Designing an antibody Fv against QuuD

The target is the prophage antitermination protein Q homolog QuuD from Escherichia coli.

Target sequence: MRDIQMVLERWGAWAANNHEDVTWSSIAAGFKGLITSKVKSRPQCCDDDAMIICGCMARLKKNNSDLHDLLVDYYVVGMTFMSLAGKHCCSDGYIGKRLQKAEGIIEGMLMALDIRLEMDIVVNNSN

Starting Fv, with heavy (HC) and light (LC) chains each numbered sequentially: VH: QITLKESGPTLVKPTQTLTLTCTFSGFSLDEPPMEVSWIRQPPGKALEWLASIDNIDFKFYNPSLKSRLTVTKDTSKNQVVLTMTNMDPVDTATYYCARIHRHGLDYWGQGTLVTVSS VL: DIQMTQSPSSLSTSVGDRVTITCRASQDIDDNLAWYQQKPGKAPKLLIYDADTLQSGVASRFSGSGSGTDFTFTISSLQPEDVATYFCQQSDYSPYTFGQGTKLEIK

Predicted complex (target, then binder):
């Protein structure tokens, strides 16, 4: 029902434009110079949705920092499967499976807490 | 609608440099994360991946051809450019640009035939 | 580089027949395999990704199966518009590599 990829795309755009408001790993702190000018063209979620997703991301970081960093690299920095495979010395296919796992964990957190997002309303045209 | 289109010369002499431009619309390299790739197909032969460039300007090359290839982009024009040096008759092929997004090469240009002969 | 080998290289059969094409990878690629259709003079079209997942807008008579090194592409009931060359592509490891293709014709 929820399009978790769309949710994380919009959150990633928000995070890229608001990275000063978020306390992240040393990897996240290092991305400032990579993402400045090109990210502003991307559709963003609202601040309230972003803070909910940041909470989920913080929980993920505590329990599995590697999957947290993967979501940041993909959705905030914008690294593709080829570049992530190079960074981690693994196959592109492996990156894809790990990303799907990380996405599923975030989706599961939102489902378990019965969270509704403003961007769910926009996408689904629900009332 | 997502579209891609290749442009450039259709006839090149041996040793010359080929420059091809892929112009695309309906998506931006800035979002979501994705790559534009160049692929060629010699007449009657298998497709061969050549190079890719992604949204944050990382470049990837087929190792067998890396010394001859350069890929660049102009995001303001929605263009990706392939340069291939020292062309040889064996490089005669249809050249495609295509988009890579997570699951594979989901949108392709129509292709342009490049013939290398004297 | 991962080599992709298809079988058969060509196939001639009748409208309504079941068509089966196989693809073998030189190493384990899990399910990271795509199938493409290429009609003469046209660009390839993505049909199946992740070995068995049908691309949006693709007819349900097309299917795929397999994992590891051995993969199968099936057309359940051949239609006249299915005359094309079909090929597989691994997406597990760069450089992405393609099978040599299977030319499908109608008798």
């Amino acid at each position: 029902m929820r399009d978790i990829q769309m949710v994380l795309e919009r959150w990633g755009a928000w995070a890229a434009n608001n990275h000063e408001d978020v306390t992240w790993s040393s990897i996240a702190a290092g991305f400032k110079g990579l993402i400045t000018s090109k990210v502003k063209s991307r559709p963003q979620c609202c601040d309230d949705d972003a803070m909910i997703i940041c909470g989920c991301m913080a929980r993920l970081k505590k329990n599995n920092s590697d999957l947290h960093d993967l979501l940041v690299d993909y959705y905030v920095v914008g690294m593709t499967f080829m570049s992530l495979a190079g960074k981690h010395c693994c196959s592109d296919g492996y990156i894809g499976k790990r990303l799907q796992k990380a996405e599923g964990i975030i989706e599961g957190m939102l489902m378990a807490l019965d969270i509704r997002l403003e961007m769910d309303i926009v996408v689904n045209n629900s009332n | 609608q997502i579209t891609l289109k290749e442009s450039g010369p259709t006839l090149v002499k041996p040793t010359q440099t080929l420059t091809l431009t892929c112009t695309f619309s309906g998506f931006s390299l800035d979002e979501p994360p994705m790559e534009v790739s160049w692929i060629r197909q010699p007449p009657g032969k298998a497709l061969e991946w050549l190079a890719s460039i992604d949204n944050i300007d990382f470049k990837f090359y087929n190792p067998s051809l890396k010394s001859r290839l350069t890929v660049t982009k102009d995001t303001s024009k929605n263009q990706v450019v392939l340069t291939m040096t020292n062309m040889d008759p064996v490089d005669t092929a249809t050249y495609y640009c295509a988009r890579i997004h997570r699951h594979g090469l989901d949108y392709w240009g129509q292709g342009t035939l490049v013939t290398v002969s004297s | 580089d991962i080599q992709m080998t298809q079988s058969p290289s060509s196939l001639s059969t009748s409208v309504g027949d079941r068509v089966t094409i196989t693809c073998r990878a030189s190493q384990d690629i899990d399910d990271n395999l795509a199938w493409y259709q290429q009609k003469p003079g046209k660009a390839p079209k993505l049909l199946i990704y992740d070995a068995d997942t049908l691309q949006s807008g693709v007819a349900s008579r097309f299917s795929g199966s397999g994992s590891g090194t051995d993969f199968t592409f099936t057309i359940s009931s051949l239609q006249p518009e299915d005359v094309a060359t079909y090929f597989c592509q691994q997406s597990d490891y760069s450089p992405y590599t393609f099978g040599q293709g299977t030319k499908l014709e109608i008798k």

Every complex here is modeled, and every binding outcome is a prediction rather than a measurement.

1. On this prediction, HC D30Y with LC D50W would make binding about the same as in the starting design. HC Tyr30 settles against target Ser41, and LC Trp50 against target Gln100, residues the aspartates only graze. The added aromatic contact brings no evident benefit, so the starting design remains the current lead.

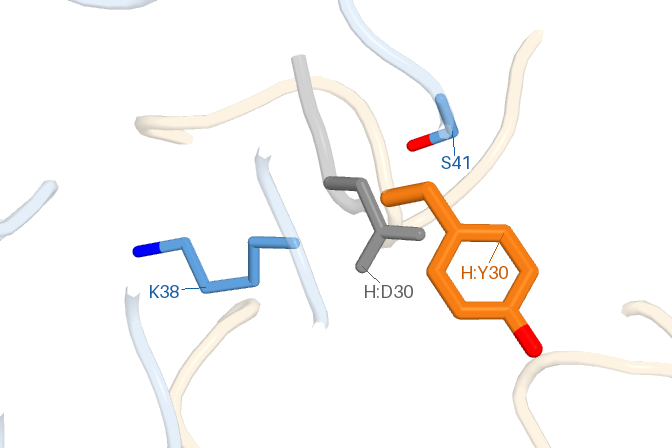
HC D30Y beside target Lys38 and Ser41, with the old side chain gray, the new one orange and target residues blue. Here and below, any dashes link polar atoms that lie close in one sampled model; the description keeps to bonds found in a majority of the models.

2. Where HC M34E is made, predicted affinity is preserved. Methionine and glutamate both only brush target Thr80, which may explain why adding a charge matters so little. The replacement is not kept.

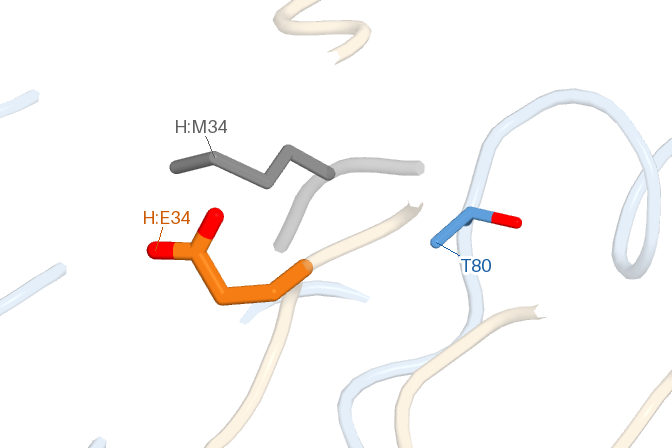
HC M34E beside target Thr80.

3. For the HC E35Q variant, computed affinity stays level with the current lead. Glutamine still rests against target Thr80 and Met82 but lacks the glutamate's hydrogen bond to Thr80. That bond seems dispensable, or is offset by new contacts elsewhere. The lead is unchanged.

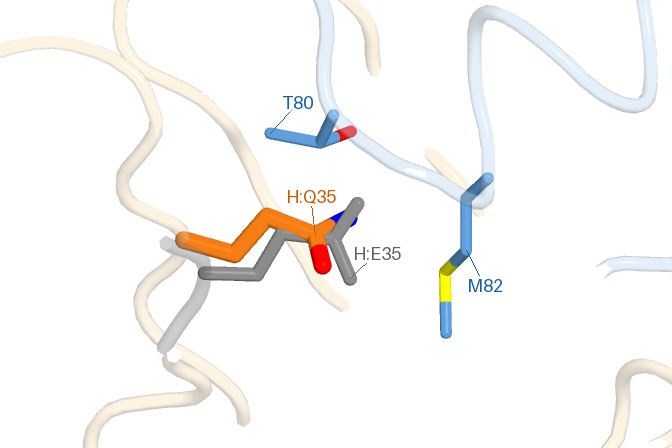
HC E35Q beside target Thr80 and Met82.

4. Per the model, HC P33S/H101F with LC S94W probably impairs recognition severely. HC Ser33 adds hydrogen bonds to the target backbone at Gly78 and Met79, while HC Phe101 stays peripheral. LC Trp94 reaches target Met82, but HC Trp49 loses that contact and HC Glu35 leaves target Thr80. Crowding around Met82 is a plausible cause, though no replacement is isolated. All are discarded.

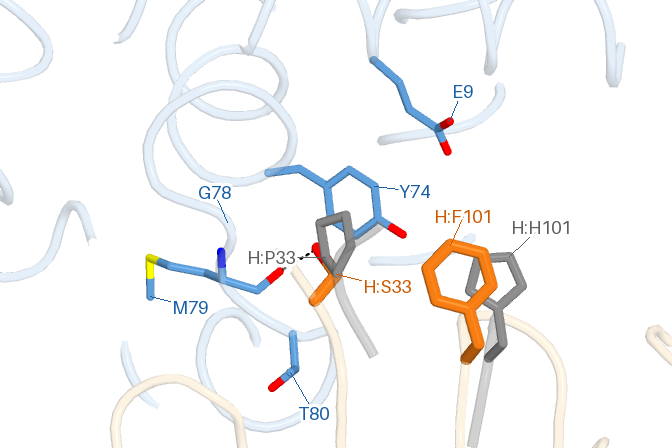
HC P33S/H101F with target Glu9, Tyr74, Gly78 and Met79.

5. The predicted effect of HC S52I on binding is detrimental, and the lead stands. Isoleucine presses against target Met82, which serine hardly reaches. Meanwhile HC Glu35, Ile56 and Phe60 lose contact with target Met82, Met79 and Ser83, respectively. The branched side chain may disturb its neighbors' fit.

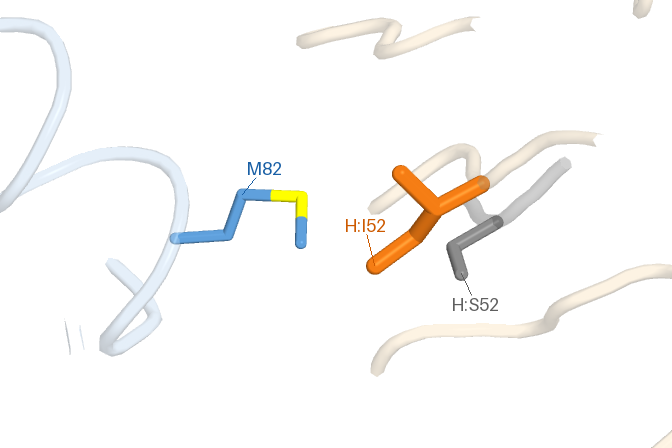
HC S52I beside target Met82.

6. On this prediction, HC P33R/F58G would make binding stronger. HC Arg33 keeps proline's contacts with target Tyr74 and Gly78, hydrogen-bonds to their backbones and forms a salt bridge with target Glu9. Unlike proline, arginine can donate hydrogen bonds, which may help offset the nearby positive charge of target Arg42. HC Gly58 largely gives up phenylalanine's contact with target Ser83. The two effects cannot be separated, and this variant becomes the current lead.

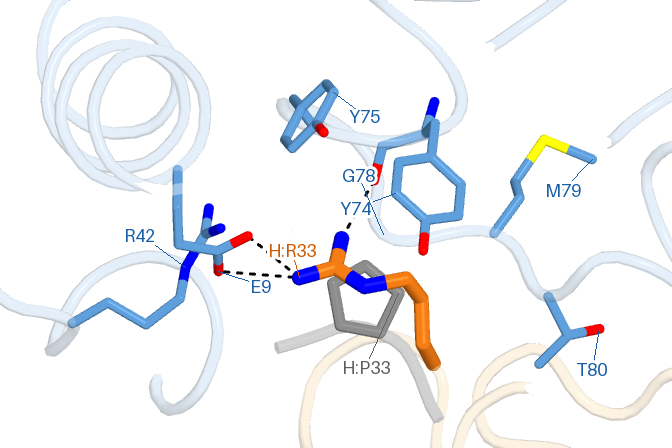
HC P33R with target Glu9, Arg42, Tyr74 and Gly78.

7. Where HC I56L is made, predicted affinity climbs slightly. Isoleucine in the lead touches target Leu34, Met79 and Ser83, whereas leucine keeps only Met79. The small gain may be indirect, since HC Arg102 now lies against target Phe81 and Leu99 and pairs with Glu103. The replacement joins the lead.

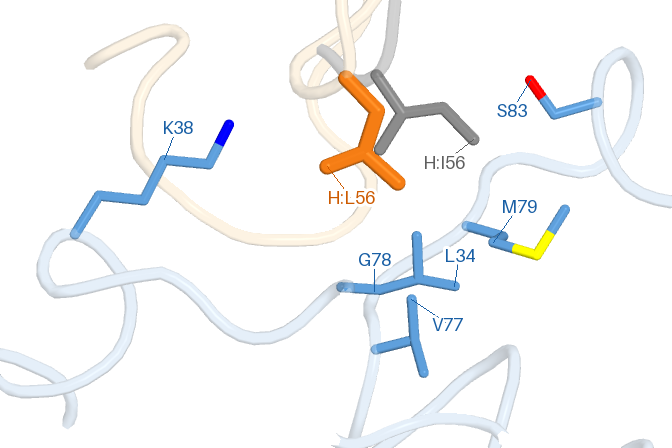
HC I56L with target Leu34, Met79 and Ser83.

8. For the HC L29Y/L56D/R102V variant, computed affinity falls below the current lead. HC position 29 makes no lasting contact either way, and HC Asp56 abandons the hydrophobic contact with target Met79. HC Val102, short and uncharged, loses target Phe81, Leu99 and the Glu103 salt bridge. Losses at either position could explain the decline, and the set is dropped.

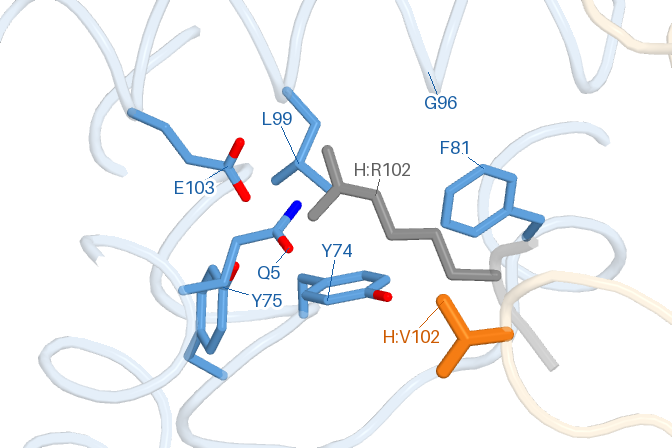
HC R102V with target Tyr74, Phe81, Leu99 and Glu103.

9. Per the model, HC R33Y/N55Q with LC Y93L probably impairs recognition. HC Tyr33 still touches target Tyr74 and Gly78 but forfeits the Glu9 salt bridge and the Tyr74 backbone hydrogen bond. HC Gln55 gains contacts with target Leu34 and Val77, and LC Leu93 stays on target Ser91. The losses point tentatively to HC position 33. The lead is retained.

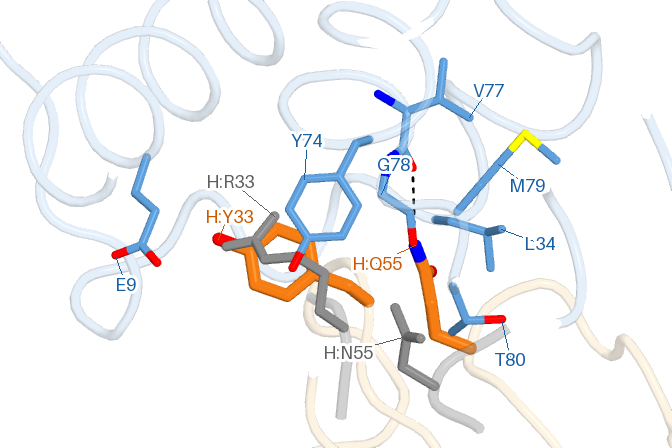
HC R33Y/N55Q with target Glu9, Leu34, Tyr74, Val77 and Gly78.

10. The predicted effect of HC H103S is neutral. Histidine only skims target Gln5 and serine makes no persistent contact, so there seems little to lose. The lead keeps histidine.

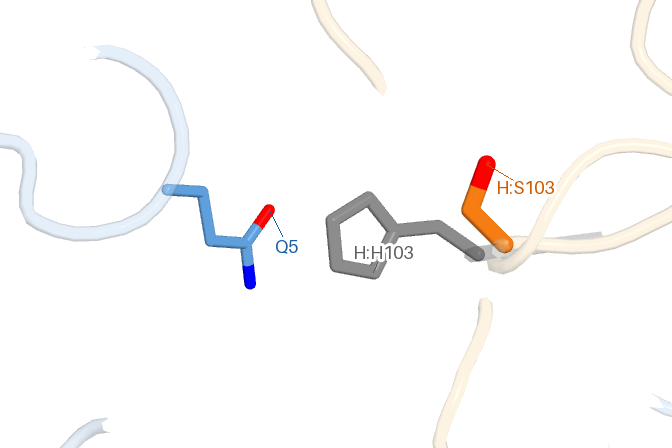
HC H103S with target Gln5.

11. On this prediction, LC Y93D would make binding little different. Aspartate maintains the contact with target Ser91, suggesting that a ring is unnecessary. It also sits near the like-charged target Asp92, without apparent net cost. It is not adopted.

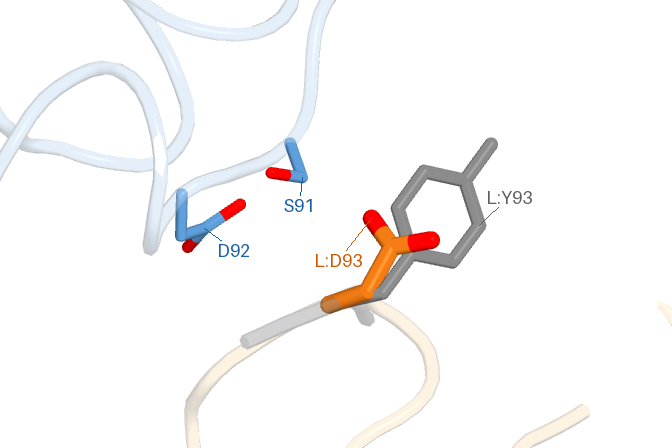
LC Y93D beside target Ser91 and Asp92.

12. Where HC R33Q/E35G is made, modeled affinity is preserved. HC Gln33 loses the salt bridge to target Glu9 but keeps the hydrogen bonds to the Tyr74 and Gly78 backbones. HC Gly35 lets go of target Thr80. Backbone recognition may therefore matter more than charge at HC position 33, although new packing on target Met82 could be compensating. The lead stays.

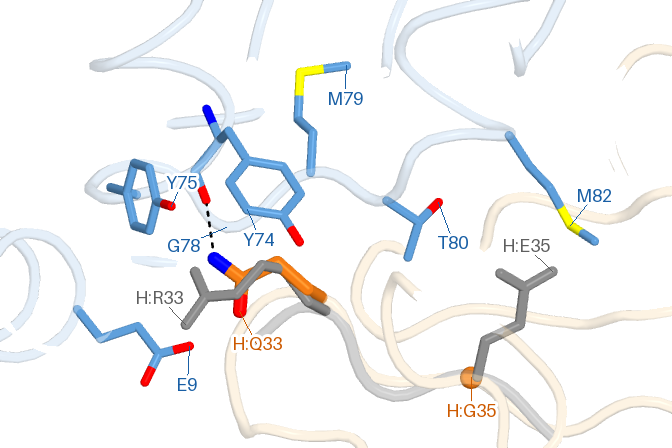
HC R33Q/E35G with target Glu9, Tyr74, Gly78, Thr80 and Met82.

13. For the variant combining HC R33G and LC D92S, predicted affinity falls sharply. Glycine surrenders arginine's packing and polar bonds around target Glu9, Tyr74, Tyr75 and Gly78, and may loosen the loop. LC Ser92 keeps its backbone bonds to target Asp92 and Gly93 but loses the hydrogen bond to target Ser91. Both replacements may contribute, and neither is kept.

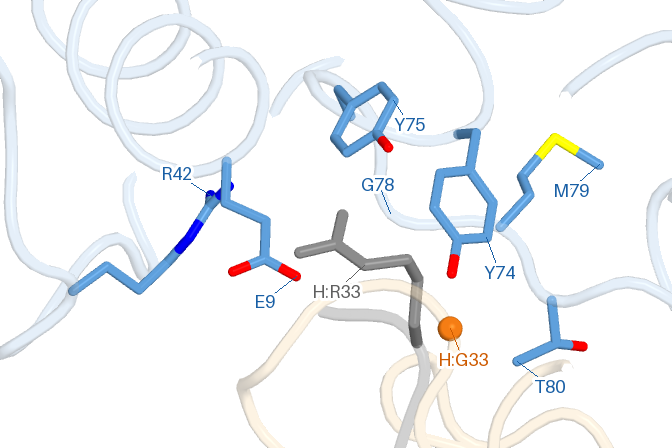
HC R33G with target Glu9, Tyr74, Tyr75 and Gly78.

14. Per the model, LC D30Y probably impairs recognition. Tyrosine lies against target Gly93 and Lys97 but cannot reproduce aspartate's salt bridge to that lysine. HC Arg102 also disengages from target Phe81, Leu99 and Glu103. Extra packing seems a poor exchange for charge pairing here, and the lead keeps aspartate.

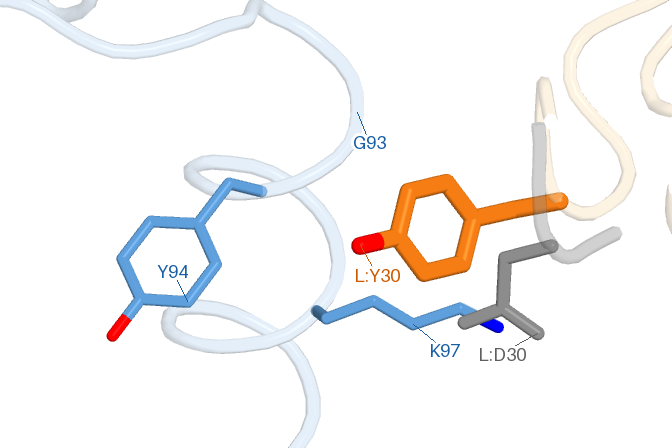
LC D30Y beside target Gly93, Tyr94 and Lys97.

15. The predicted effect of HC E35Q/L105F with LC S91H is favorable, and this becomes the current lead. HC Gln35 keeps target Thr80 and adds Met82. HC Phe105 has no stable target contact, and LC His91, like serine, only grazes target Asp92 and Gly93. Since HC E35Q alone is neutral in the starting design, the contacts do not readily explain the gain.

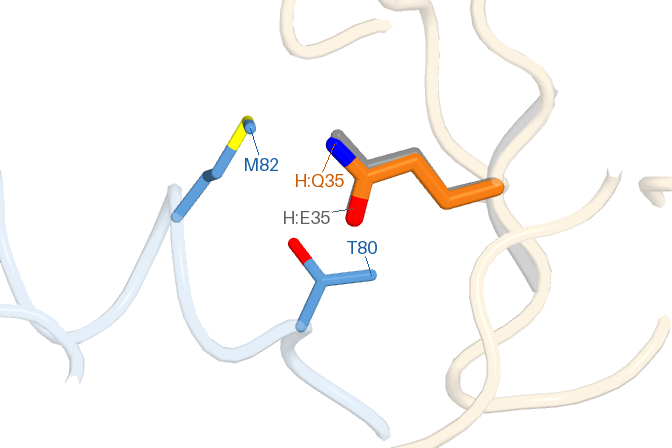
HC E35Q with target Thr80 and Met82.

16. On this prediction, HC P32A/N55T with LC D31Q would make binding weaker. HC Ala32 keeps target Arg42 but loses Gly78, and HC Thr55 misses the hydrogen bond to that glycine's backbone. Neutral LC Gln31 gives up the salt bridge to target Lys97, while HC Arg102 again disengages. The cost cannot be assigned to one replacement, and none is kept.

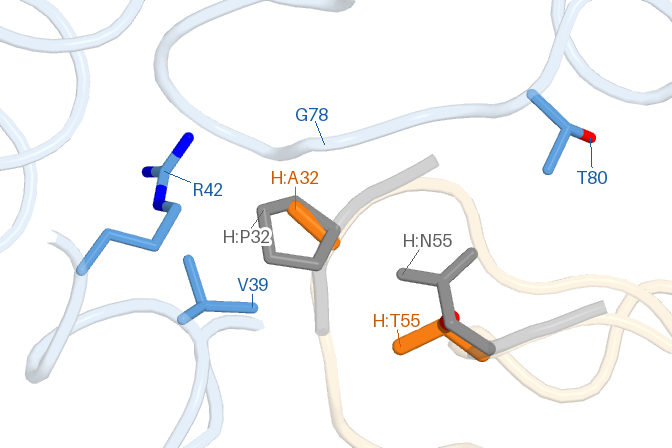
HC P32A/N55T with target Val39, Arg42, Gly78 and Thr80.

The best design overall is variant 15, which carries HC P33R/E35Q/I56L/F58G/L105F and LC S91H. It is predicted to bind far better than the starting design, and its interface is modeled with confidence.

Final sequence: VH: QITLKESGPTLVKPTQTLTLTCTFSGFSLDEPRMQVSWIRQPPGKALEWLASIDNLDGKFYNPSLKSRLTVTKDTSKNQVVLTMTNMDPVDTATYYCARIHRHGFDYWGQGTLVTVSS VL: DIQMTQSPSSLSTSVGDRVTITCRASQDIDDNLAWYQQKPGKAPKLLIYDADTLQSGVASRFSGSGSGTDFTFTISSLQPEDVATYFCQQHDYSPYTFGQGTKLEIK

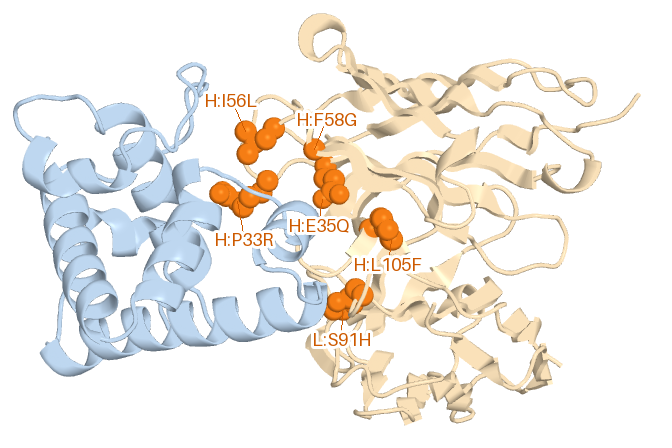
The final complex, with the target pale blue, the binder pale orange and side chains that differ from the start as orange spheres.

What does QuuD want from a binder? The predictions favor a long hydrogen-bond donor at HC position 33. Arginine and glutamine both bond to the backbone of target Tyr74, and arginine also pairs with Glu9. Variants with serine, tyrosine or glycine there fare worse, though each carries other replacements. Nearby, the favored design holds target Gly78 with HC Pro32 and Asn55, and target Met79 with the aliphatic HC Leu56.

The predictions also favor complementary charges: HC Arg102 for target Glu103, with enough length to reach Phe81 and Leu99, and aspartates at LC positions 30 and 31 near target Lys97. LC Asp92 supplies hydrogen bonds along target residues 91 to 93. The aromatic HC Trp49, HC Phe60 and LC Tyr96 surround target Met82, joined by HC Gln35.

HC positions 34 and 103 and LC position 93 appear tolerant. The predictions argue against adding bulk around target Met82, removing the side chain at HC position 33, or giving up the charge pairs with target Lys97 and Glu103.